# A nanobody against a cyclophilin-like domain

Our target is a cyclophilin-like domain-containing protein from an unclassified Variovorax, and our binder is a nanobody.

Target: MKIHLKLNGKVFAATLARNRTARELAAMLPLTITLHDLFRREKFGPLPRPISGKGTRTRAYEVGDLVCWGPGPDLSIFYRHDGQTISGGIHVIGKLDGGAEAFAAPGPLNLTLEWPTSDIARTAVATRSPRPVPSALPSSRESMPPV

Starting nanobody: QVQLQESGGGLVQAGGSLRLSCAASGNVSSINIMGWYRQAPGKERELVASINSDGDTEYADSVKGRFTISRDNAKNTVYLQMNSLKPEDTAVYYCAALPNPYNTRSLVRRPGDVYWGQGTQVTVSS

In silico complex, binder last:
């Protein structure tokens, strides 16, 4: 089952895993999130609502993995392996078919996850808009306390 | 409410060491993740190291092998041991804490959802 990731007008294909966590993410599409860099290994951003947490959890990752963070409602895309394991664990939900290096670009990235556009118009009725969750906010530059 | 008090910053020669401390007070039972961010002039604030209540740590590539974060849960204090300091480490270092039940990989979500210290200057001269 394929989805599209759109980043700065470029489209990347990803293959979703056949597990509950991947199905929960798929039910949120289309989804637009702002991704932020973590440790120069991944881009992450908040999901509009939590994943149930009932899928397989691991601490290891591979370049190109799409994951949901176990303790909280973050989507992550790994573009470099830094030799560490992931605190709190992850649920692997899919993998980029290629192009992970594009996610190394500096600064926040605006990502859209969606179903492929071919022959889609009729099946889009089954996709509901994600609901906002309280934790879905940008986390880097604006959070500085006033000095 | 939680207050964070930082100490240990200063001026040091390249190759030297500093140890930062951050003591939390107030409603400390709500804190789960603590860590250190830094901001150099003209750069965005970046996460340097984090530690959760289970003692799991993560580090930025630029500091791995040189910096060590540790936590004393009984004192609600986090430490950053900084060894082999370089001029590139010059920045204001901020302690940060996330209260439960906020689960996030980043310590910085929103201004009101993260407790910040006042910042302590670290200057590494060549």
């Amino acid at each position: 089952m394929k989805i599209h990731l759109k980043l700065n007008g470029k489209v990347f294909a990803a293959t979703l895993a056949r597990n509950r966590t991947a199905r929960e993410l798929a039910a949120m599409l289309p989804l637009t999130i702002t991704l932020h860099d973590l440790f120069r290994r991944e881009k992450f951003g908040p999901l509009p609502r939590p994943i149930s947490g009932k899928g397989t959890r691991t601490r290891a990752y591979e370049v190109g993995d799409l994951v949901c963070w176990g303790p909280g409602p973050d989507l992550s895309i790994f573009y470099r392996h830094d030799g560490q394991t992931i605190s709190g664990g992850i649920h692997v939900i899919g993998k980029l078919d290629g192009g992970a290096e594009a996610f190394a670009a500096p600064g926040p990235l605006n990502l859209t996850l969606e179903w492929p556009t071919s022959d889609i118009a009729r099946t889009a009725v089954a996709t509901r808009s994600p609901r906002p969750v309280p934790s879905a906010l940008p986390s880097s530059r604006e959070s500085m306390p006033p000095v | 409410q939680v207050q964070l008090q930082e100490s240990g910053g200063g001026l040091v020669q390249a190759g030297g060491s500093l140890r930062l401390s951050c003591a939390a007070s107030g409603n400390v039972s709500s804190i789960n993740i603590m860590g250190w961010y830094r901001q150099a002039p003209g750069k965005e604030r970046e996460l340097v190291a984090s530690i959760n209540s289970d003692g799991d740590t993560e580090y930025a590539d630029s500091v791995k092998g040189r910096f060590t974060i540790s936590r004393d849960n009984a004192k609600n204090t986090v430490y950053l041991q900084m060894n082999s300091l370089k001029p590139e480490d010059t920045a204001v270092y901020y302690c940060a804490a996330l209260p439960n039940p906020y689960n996030t990989r980043s310590l910085v979500r929103r201004p009101g959802d993260v407790y910040w210290g006042q910042g302590t200057q670290v200057t590494v001269s060549s």

We number sequentially along each chain, without an antibody numbering scheme. Every structure and binding outcome here is computed, and none is measured.

The site on the target spans strands carrying L38, R41, E42, F44 and D74, and loops carrying F39, W69, P71 and S87. The nanobody meets it with CDR2, CDR3 and nearby framework. Each step modifies the best design so far, which we call the parent.

## The CDR3 loop and CDR2

We begin with P101G, at a CDR3 proline that has no lasting contact with the target. The predicted strength of binding grows greatly. Glycine only grazes target P71 and G72, but binder T104 now meets target L38, and binder R109 meets target H36. Freeing the backbone from proline's ring probably lets the loop settle better. This becomes the parent.

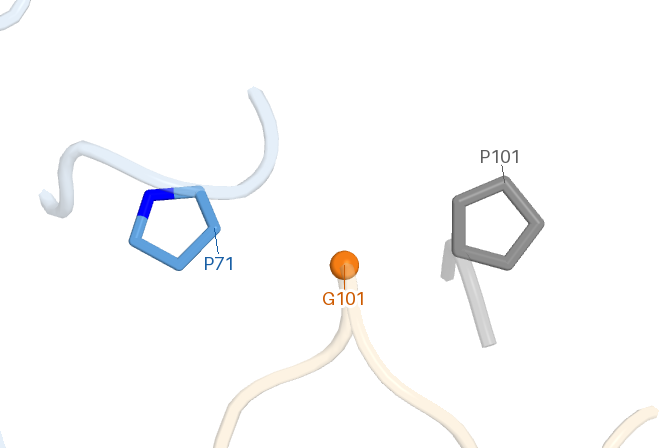
P101G near target P71, with the old side chain gray, the new one orange and target residues blue. Dashes in these pictures mark polar contacts in a single prediction; the discussion ignores those that don't recur across predictions.

Next is N52D in CDR2, where asparagine hydrogen-bonds to target S87. Relative to the parent, it is predicted to bind worse. Aspartate keeps that bond, though binder D56 loses its packing on S87. A new negative charge near D56 may be unwelcome in this setting.

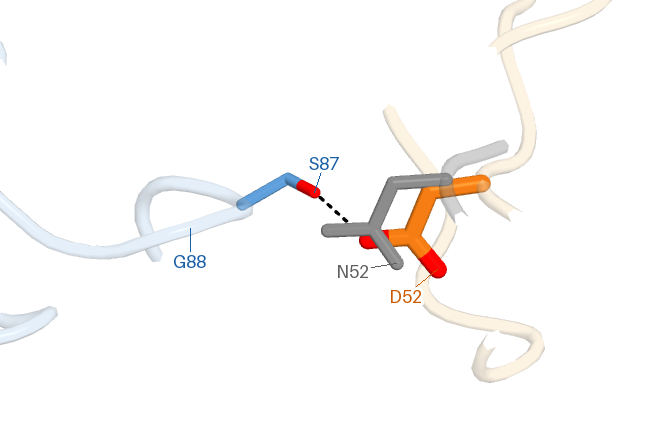
N52D beside target S87 and G88.

Now we pair D56T with N103R. In CDR2, D56 forms a salt bridge with target R59, rests on S87 and hydrogen-bonds to the backbone of G88; in CDR3, N103 lies against target W69. We'd expect binding to be much weaker than the parent's. No reliable pose emerges. Either the lost acid or the bulky new cation could be responsible.

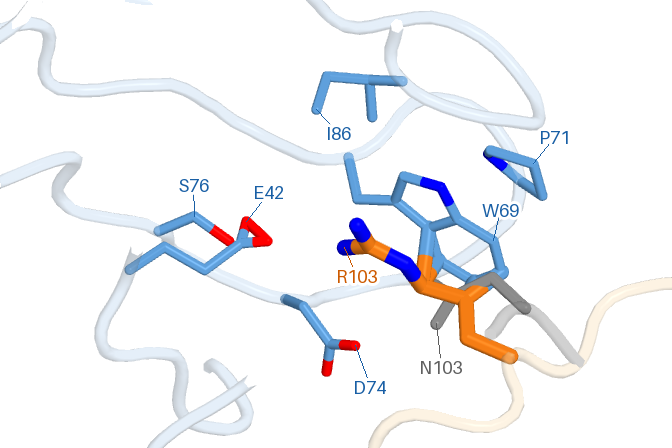
N103R among target E42, W69, P71, D74 and S76.

N103L changes that asparagine against target W69 on its own. With it, predicted binding weakens sharply. Leucine hardly reaches W69, and binder T104 and R109 lose their packing on target L38 and P46, respectively. The small polar side chain may help shape the loop.

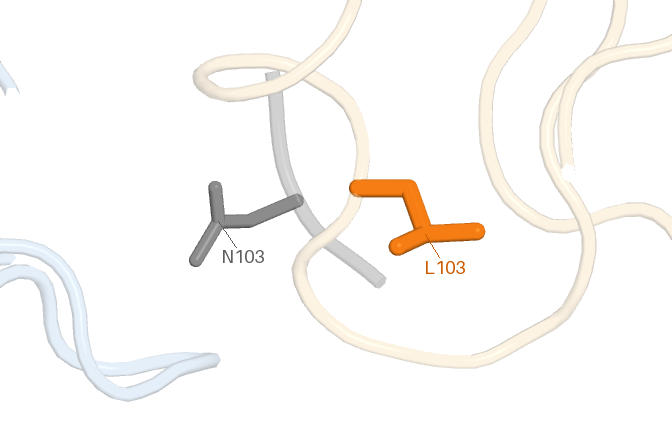
N103L, with the old binder overlaid on the new pose.

## CDR3 over the target's strands

R109G removes a CDR3 side chain that lies across target H36, F44 and P46 and forms a salt bridge with D74. Binding-wise, the variant is predicted to be badly impaired. Glycine holds no contact. Arginine offers a long stalk for packing and a charged tip for pairing, and losing both plausibly explains the drop.

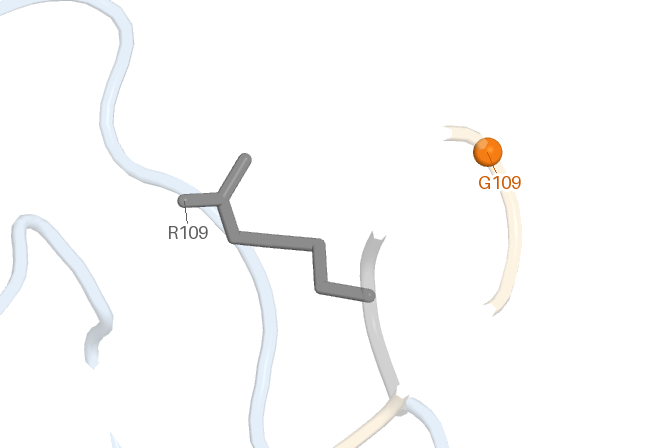
R109G, with the old binder overlaid on the new pose.

The next step combines N52Y and R109W, replacing the hydrogen bond to target S87 and that same arginine. The pair is expected to be highly detrimental to binding. Tyrosine packs against target W69 and S87, while tryptophan meets target H36, D37 and F44 and hydrogen-bonds to H36. Aromatic contact may be poor compensation for the salt bridge to D74, though we cannot separate the two substitutions.

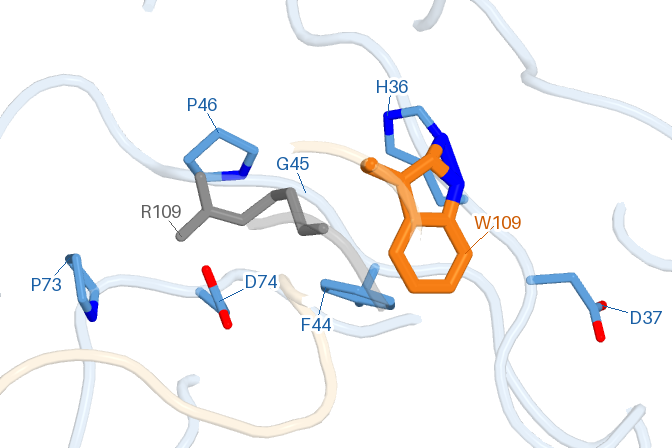
R109W with target H36, D37, F44, P46 and D74.

## Around the target's aromatic loop residues

G101F puts a ring where the binder's glycine brushes target P71 and G72. The computed strength of binding shrinks drastically, and the model finds no convincing pose. The loop may need glycine's flexibility or its small size.

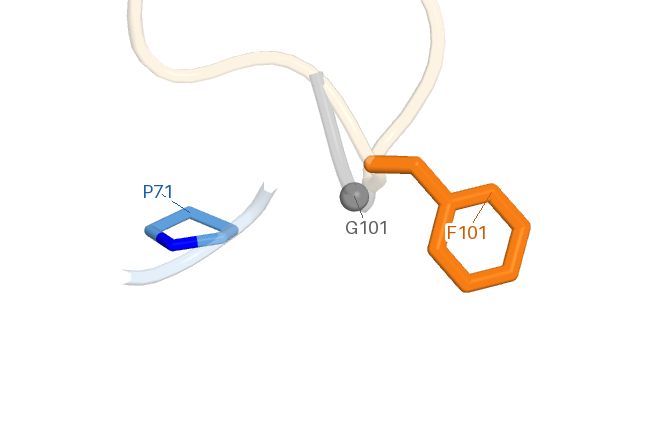
G101F near target P71, overlaid on the earlier design's pose.

E58M replaces a CDR2 glutamate that packs against target F39 and S87 and pairs with R41. Relative to the parent, it is predicted to bind far worse. Again the pose is unresolved. Methionine has a similar reach but no charge, which suggests that the salt bridge matters.

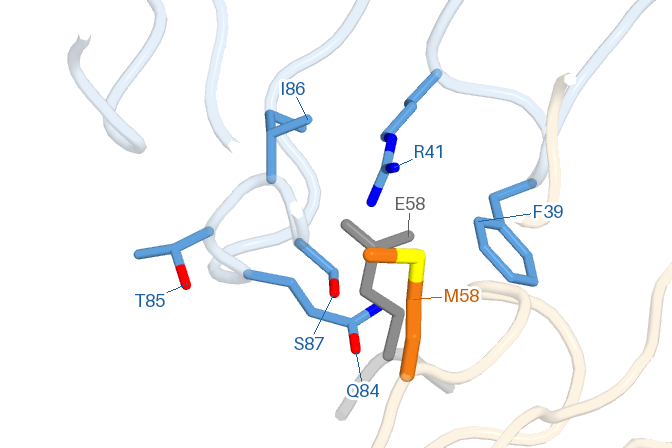
E58M among target F39, R41, Q84 and S87.

With N103I we return to the asparagine on target W69. We'd expect binding to be far weaker than the parent's. Isoleucine touches more of the target, spanning W69, P71, G72 and P73, yet binder T104 leaves target L38 and binder R109 leaves target H36. As with leucine, a hydrophobic residue here seems to unsettle its neighbours.

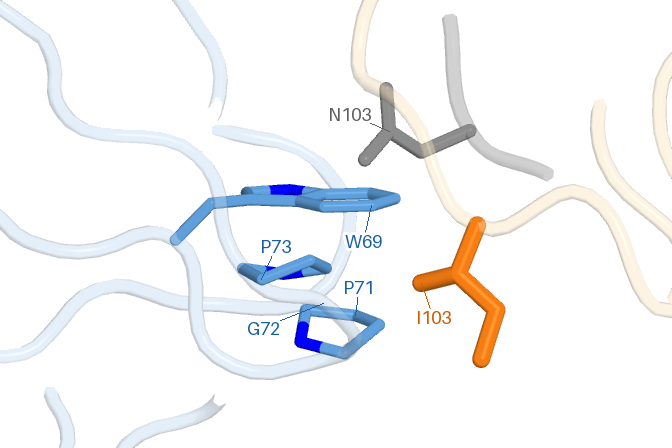
N103I against target W69, P71, G72 and P73, with the old binder overlaid.

T104S trims a methyl group from the CDR3 threonine resting on target L38. With it, predicted binding weakens. Serine still meets L38 and adds target F39, so the contacts don't explain the loss. Threonine's branch may steady the loop.

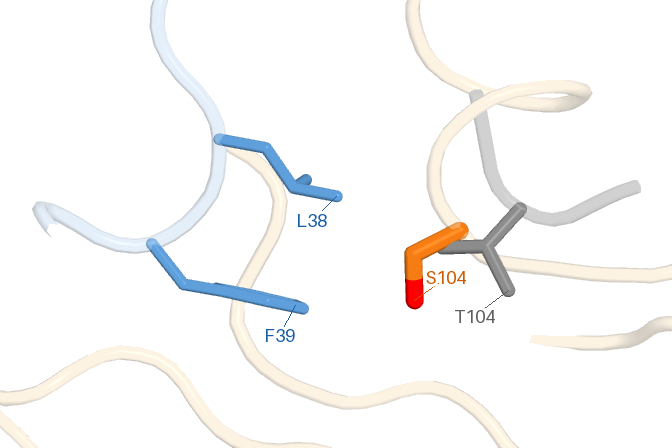
T104S beside target L38 and F39, with the old binder overlaid.

Y102V replaces a CDR3 tyrosine that only skims target W69. Binding-wise, the model has this variant severely impaired. Valine makes no lasting contact, and the links from binder T104 to target L38 and binder R109 to target H36 disappear. The ring may support the loop's shape.

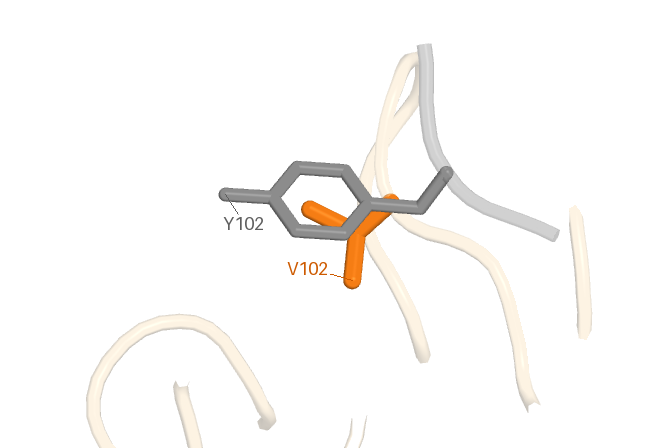
The Y102V substitution in CDR3.

## CDR1 and the start of CDR3

M34T alters a CDR1 methionine with no persistent target contact. It is predicted to be beneficial for binding, and becomes the parent. Threonine makes no contact either, so the interface offers no explanation; an effect on the nanobody's internal packing is possible.

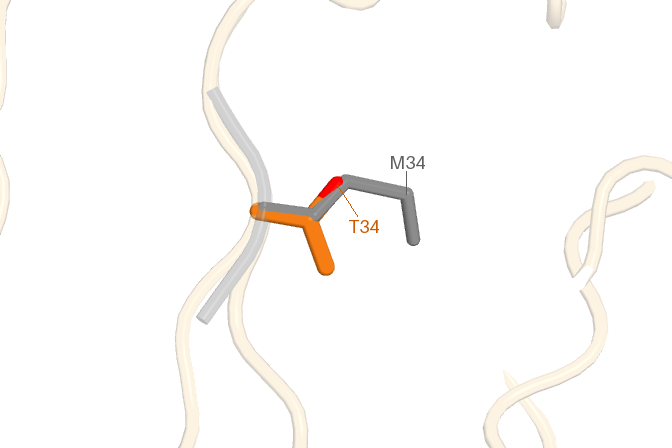
M34T, with the old binder overlaid on the new pose.

G101R replaces the glycine, which in this parent just grazes target W69. The predicted strength of binding shrinks. Arginine finds no stable partner. Proline, phenylalanine and arginine all trail glycine, consistent with a position that needs backbone freedom or little bulk.

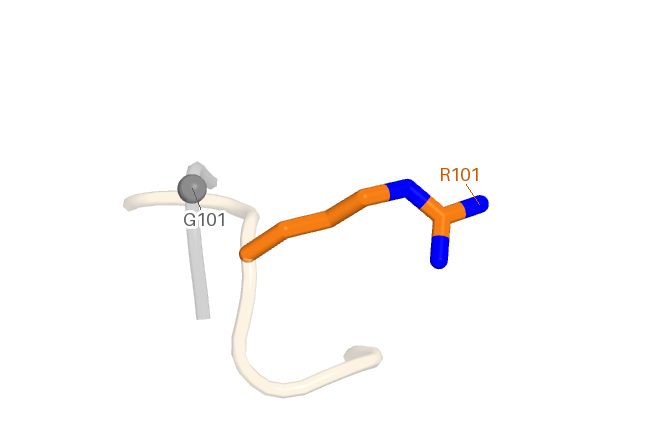
G101R, with the old binder overlaid on the new pose.

## The CDR2 edge

Now N52D comes together with Y59T. In this parent, N52 lightly touches target S87 and G88, and Y59 makes a backbone hydrogen bond to target Q84. Relative to the parent, this variant is predicted to bind better, and we carry both substitutions forward.

The pose shifts. D52 has no regular contact, while T59 keeps the backbone bond, which needs no particular side chain. Binder D56 trades its salt bridge with target R59 for a hydrogen bond to S87, binder D61 packs on target D82, and binder K64 bonds to the backbone of target G83. This reseating may underlie the gain. N52D alone fared worse in an earlier parent, but Y59T is never tested alone, so neither gets individual credit.

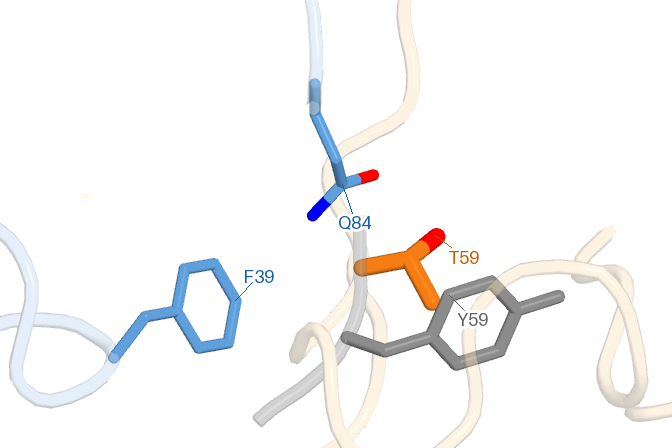
Y59T near target F39 and Q84.

## The far end of CDR3

V108P replaces a valine that sits against target F44. We'd expect binding to be much weaker than the parent's. No dependable pose is found. Proline restricts the backbone and removes its amide hydrogen, which could distort the loop beside binder R109.

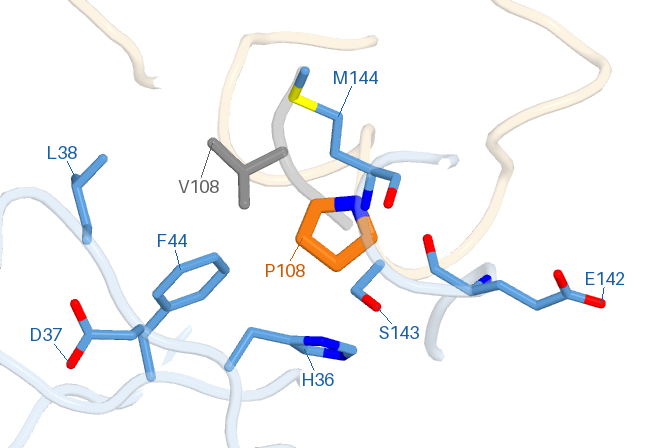
V108P near target H36, L38 and F44, overlaid on the earlier design's pose.

R110L changes an arginine with no sustained target contact. With it, modelled binding weakens greatly. Leucine has none either, but the pose moves: binder Y102 leaves target P71, and binder D56 returns from target S87 to R59. The effect appears indirect, and its cause is unclear.

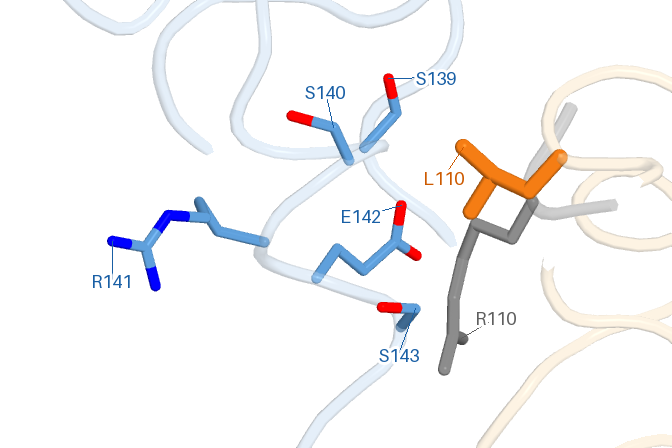
R110L near target S139 through S143.

R109M replaces the arginine that covers target H36, F44 and P46 and pairs with D74. Binding-wise, the variant is predicted to be heavily impaired. Methionine keeps the packing on H36, F44 and P46 but loses D74, and the pose shifts. Together with glycine and tryptophan, this suggests that packing cannot stand in for the positive charge.

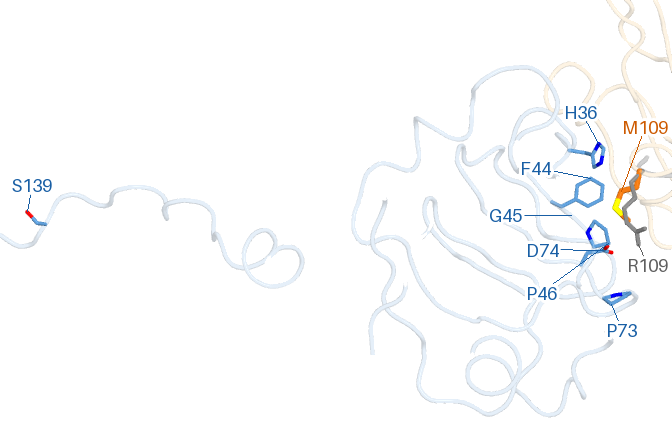
R109M with target H36, F44, P46 and D74.

## The interface as a whole

The best design carries M34T, N52D, Y59T and P101G. It is predicted to bind far better than the start, with a confidently modelled interface.

Final nanobody: QVQLQESGGGLVQAGGSLRLSCAASGNVSSINITGWYRQAPGKERELVASIDSDGDTETADSVKGRFTISRDNAKNTVYLQMNSLKPEDTAVYYCAALPNGYNTRSLVRRPGDVYWGQGTQVTVSS

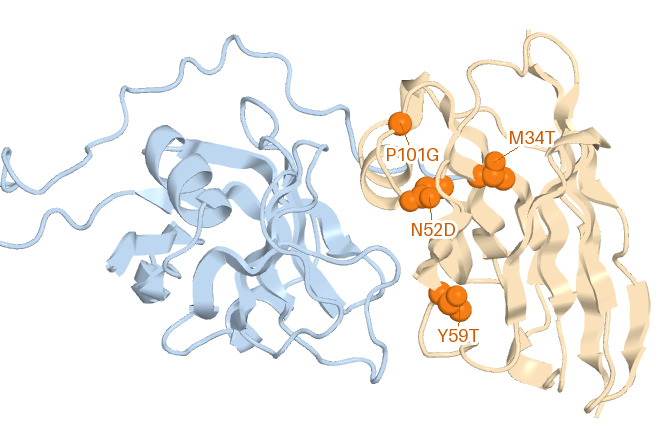
The final complex, with the target pale blue, the binder pale orange and changed side chains as orange spheres.

So what does this target want? The predictions favor two charged contacts with packing around them: binder E58 pairing with target R41 beside F39, and binder R109 pairing with target D74 across H36, F44 and P46. Binder R105 also pairs with target E42, and binder D61 with target R80, though neither is tested by substitution.

In CDR3, they favor glycine at 101, tyrosine at 102 against the target's P71 loop, asparagine at 103, threonine at 104 on target L38, valine at 108 on target F44, and arginine at 110. Elsewhere in the binder, they favor threonine at 34, and D52 together with T59.

They argue against neutralizing E58 or R109, adding bulk at 101, making 103 or 110 hydrophobic, and placing proline at 108. Extra contacts alone are a poor guide here: the models seem to prefer a CDR3 that keeps its shape and salt bridges that keep their partners.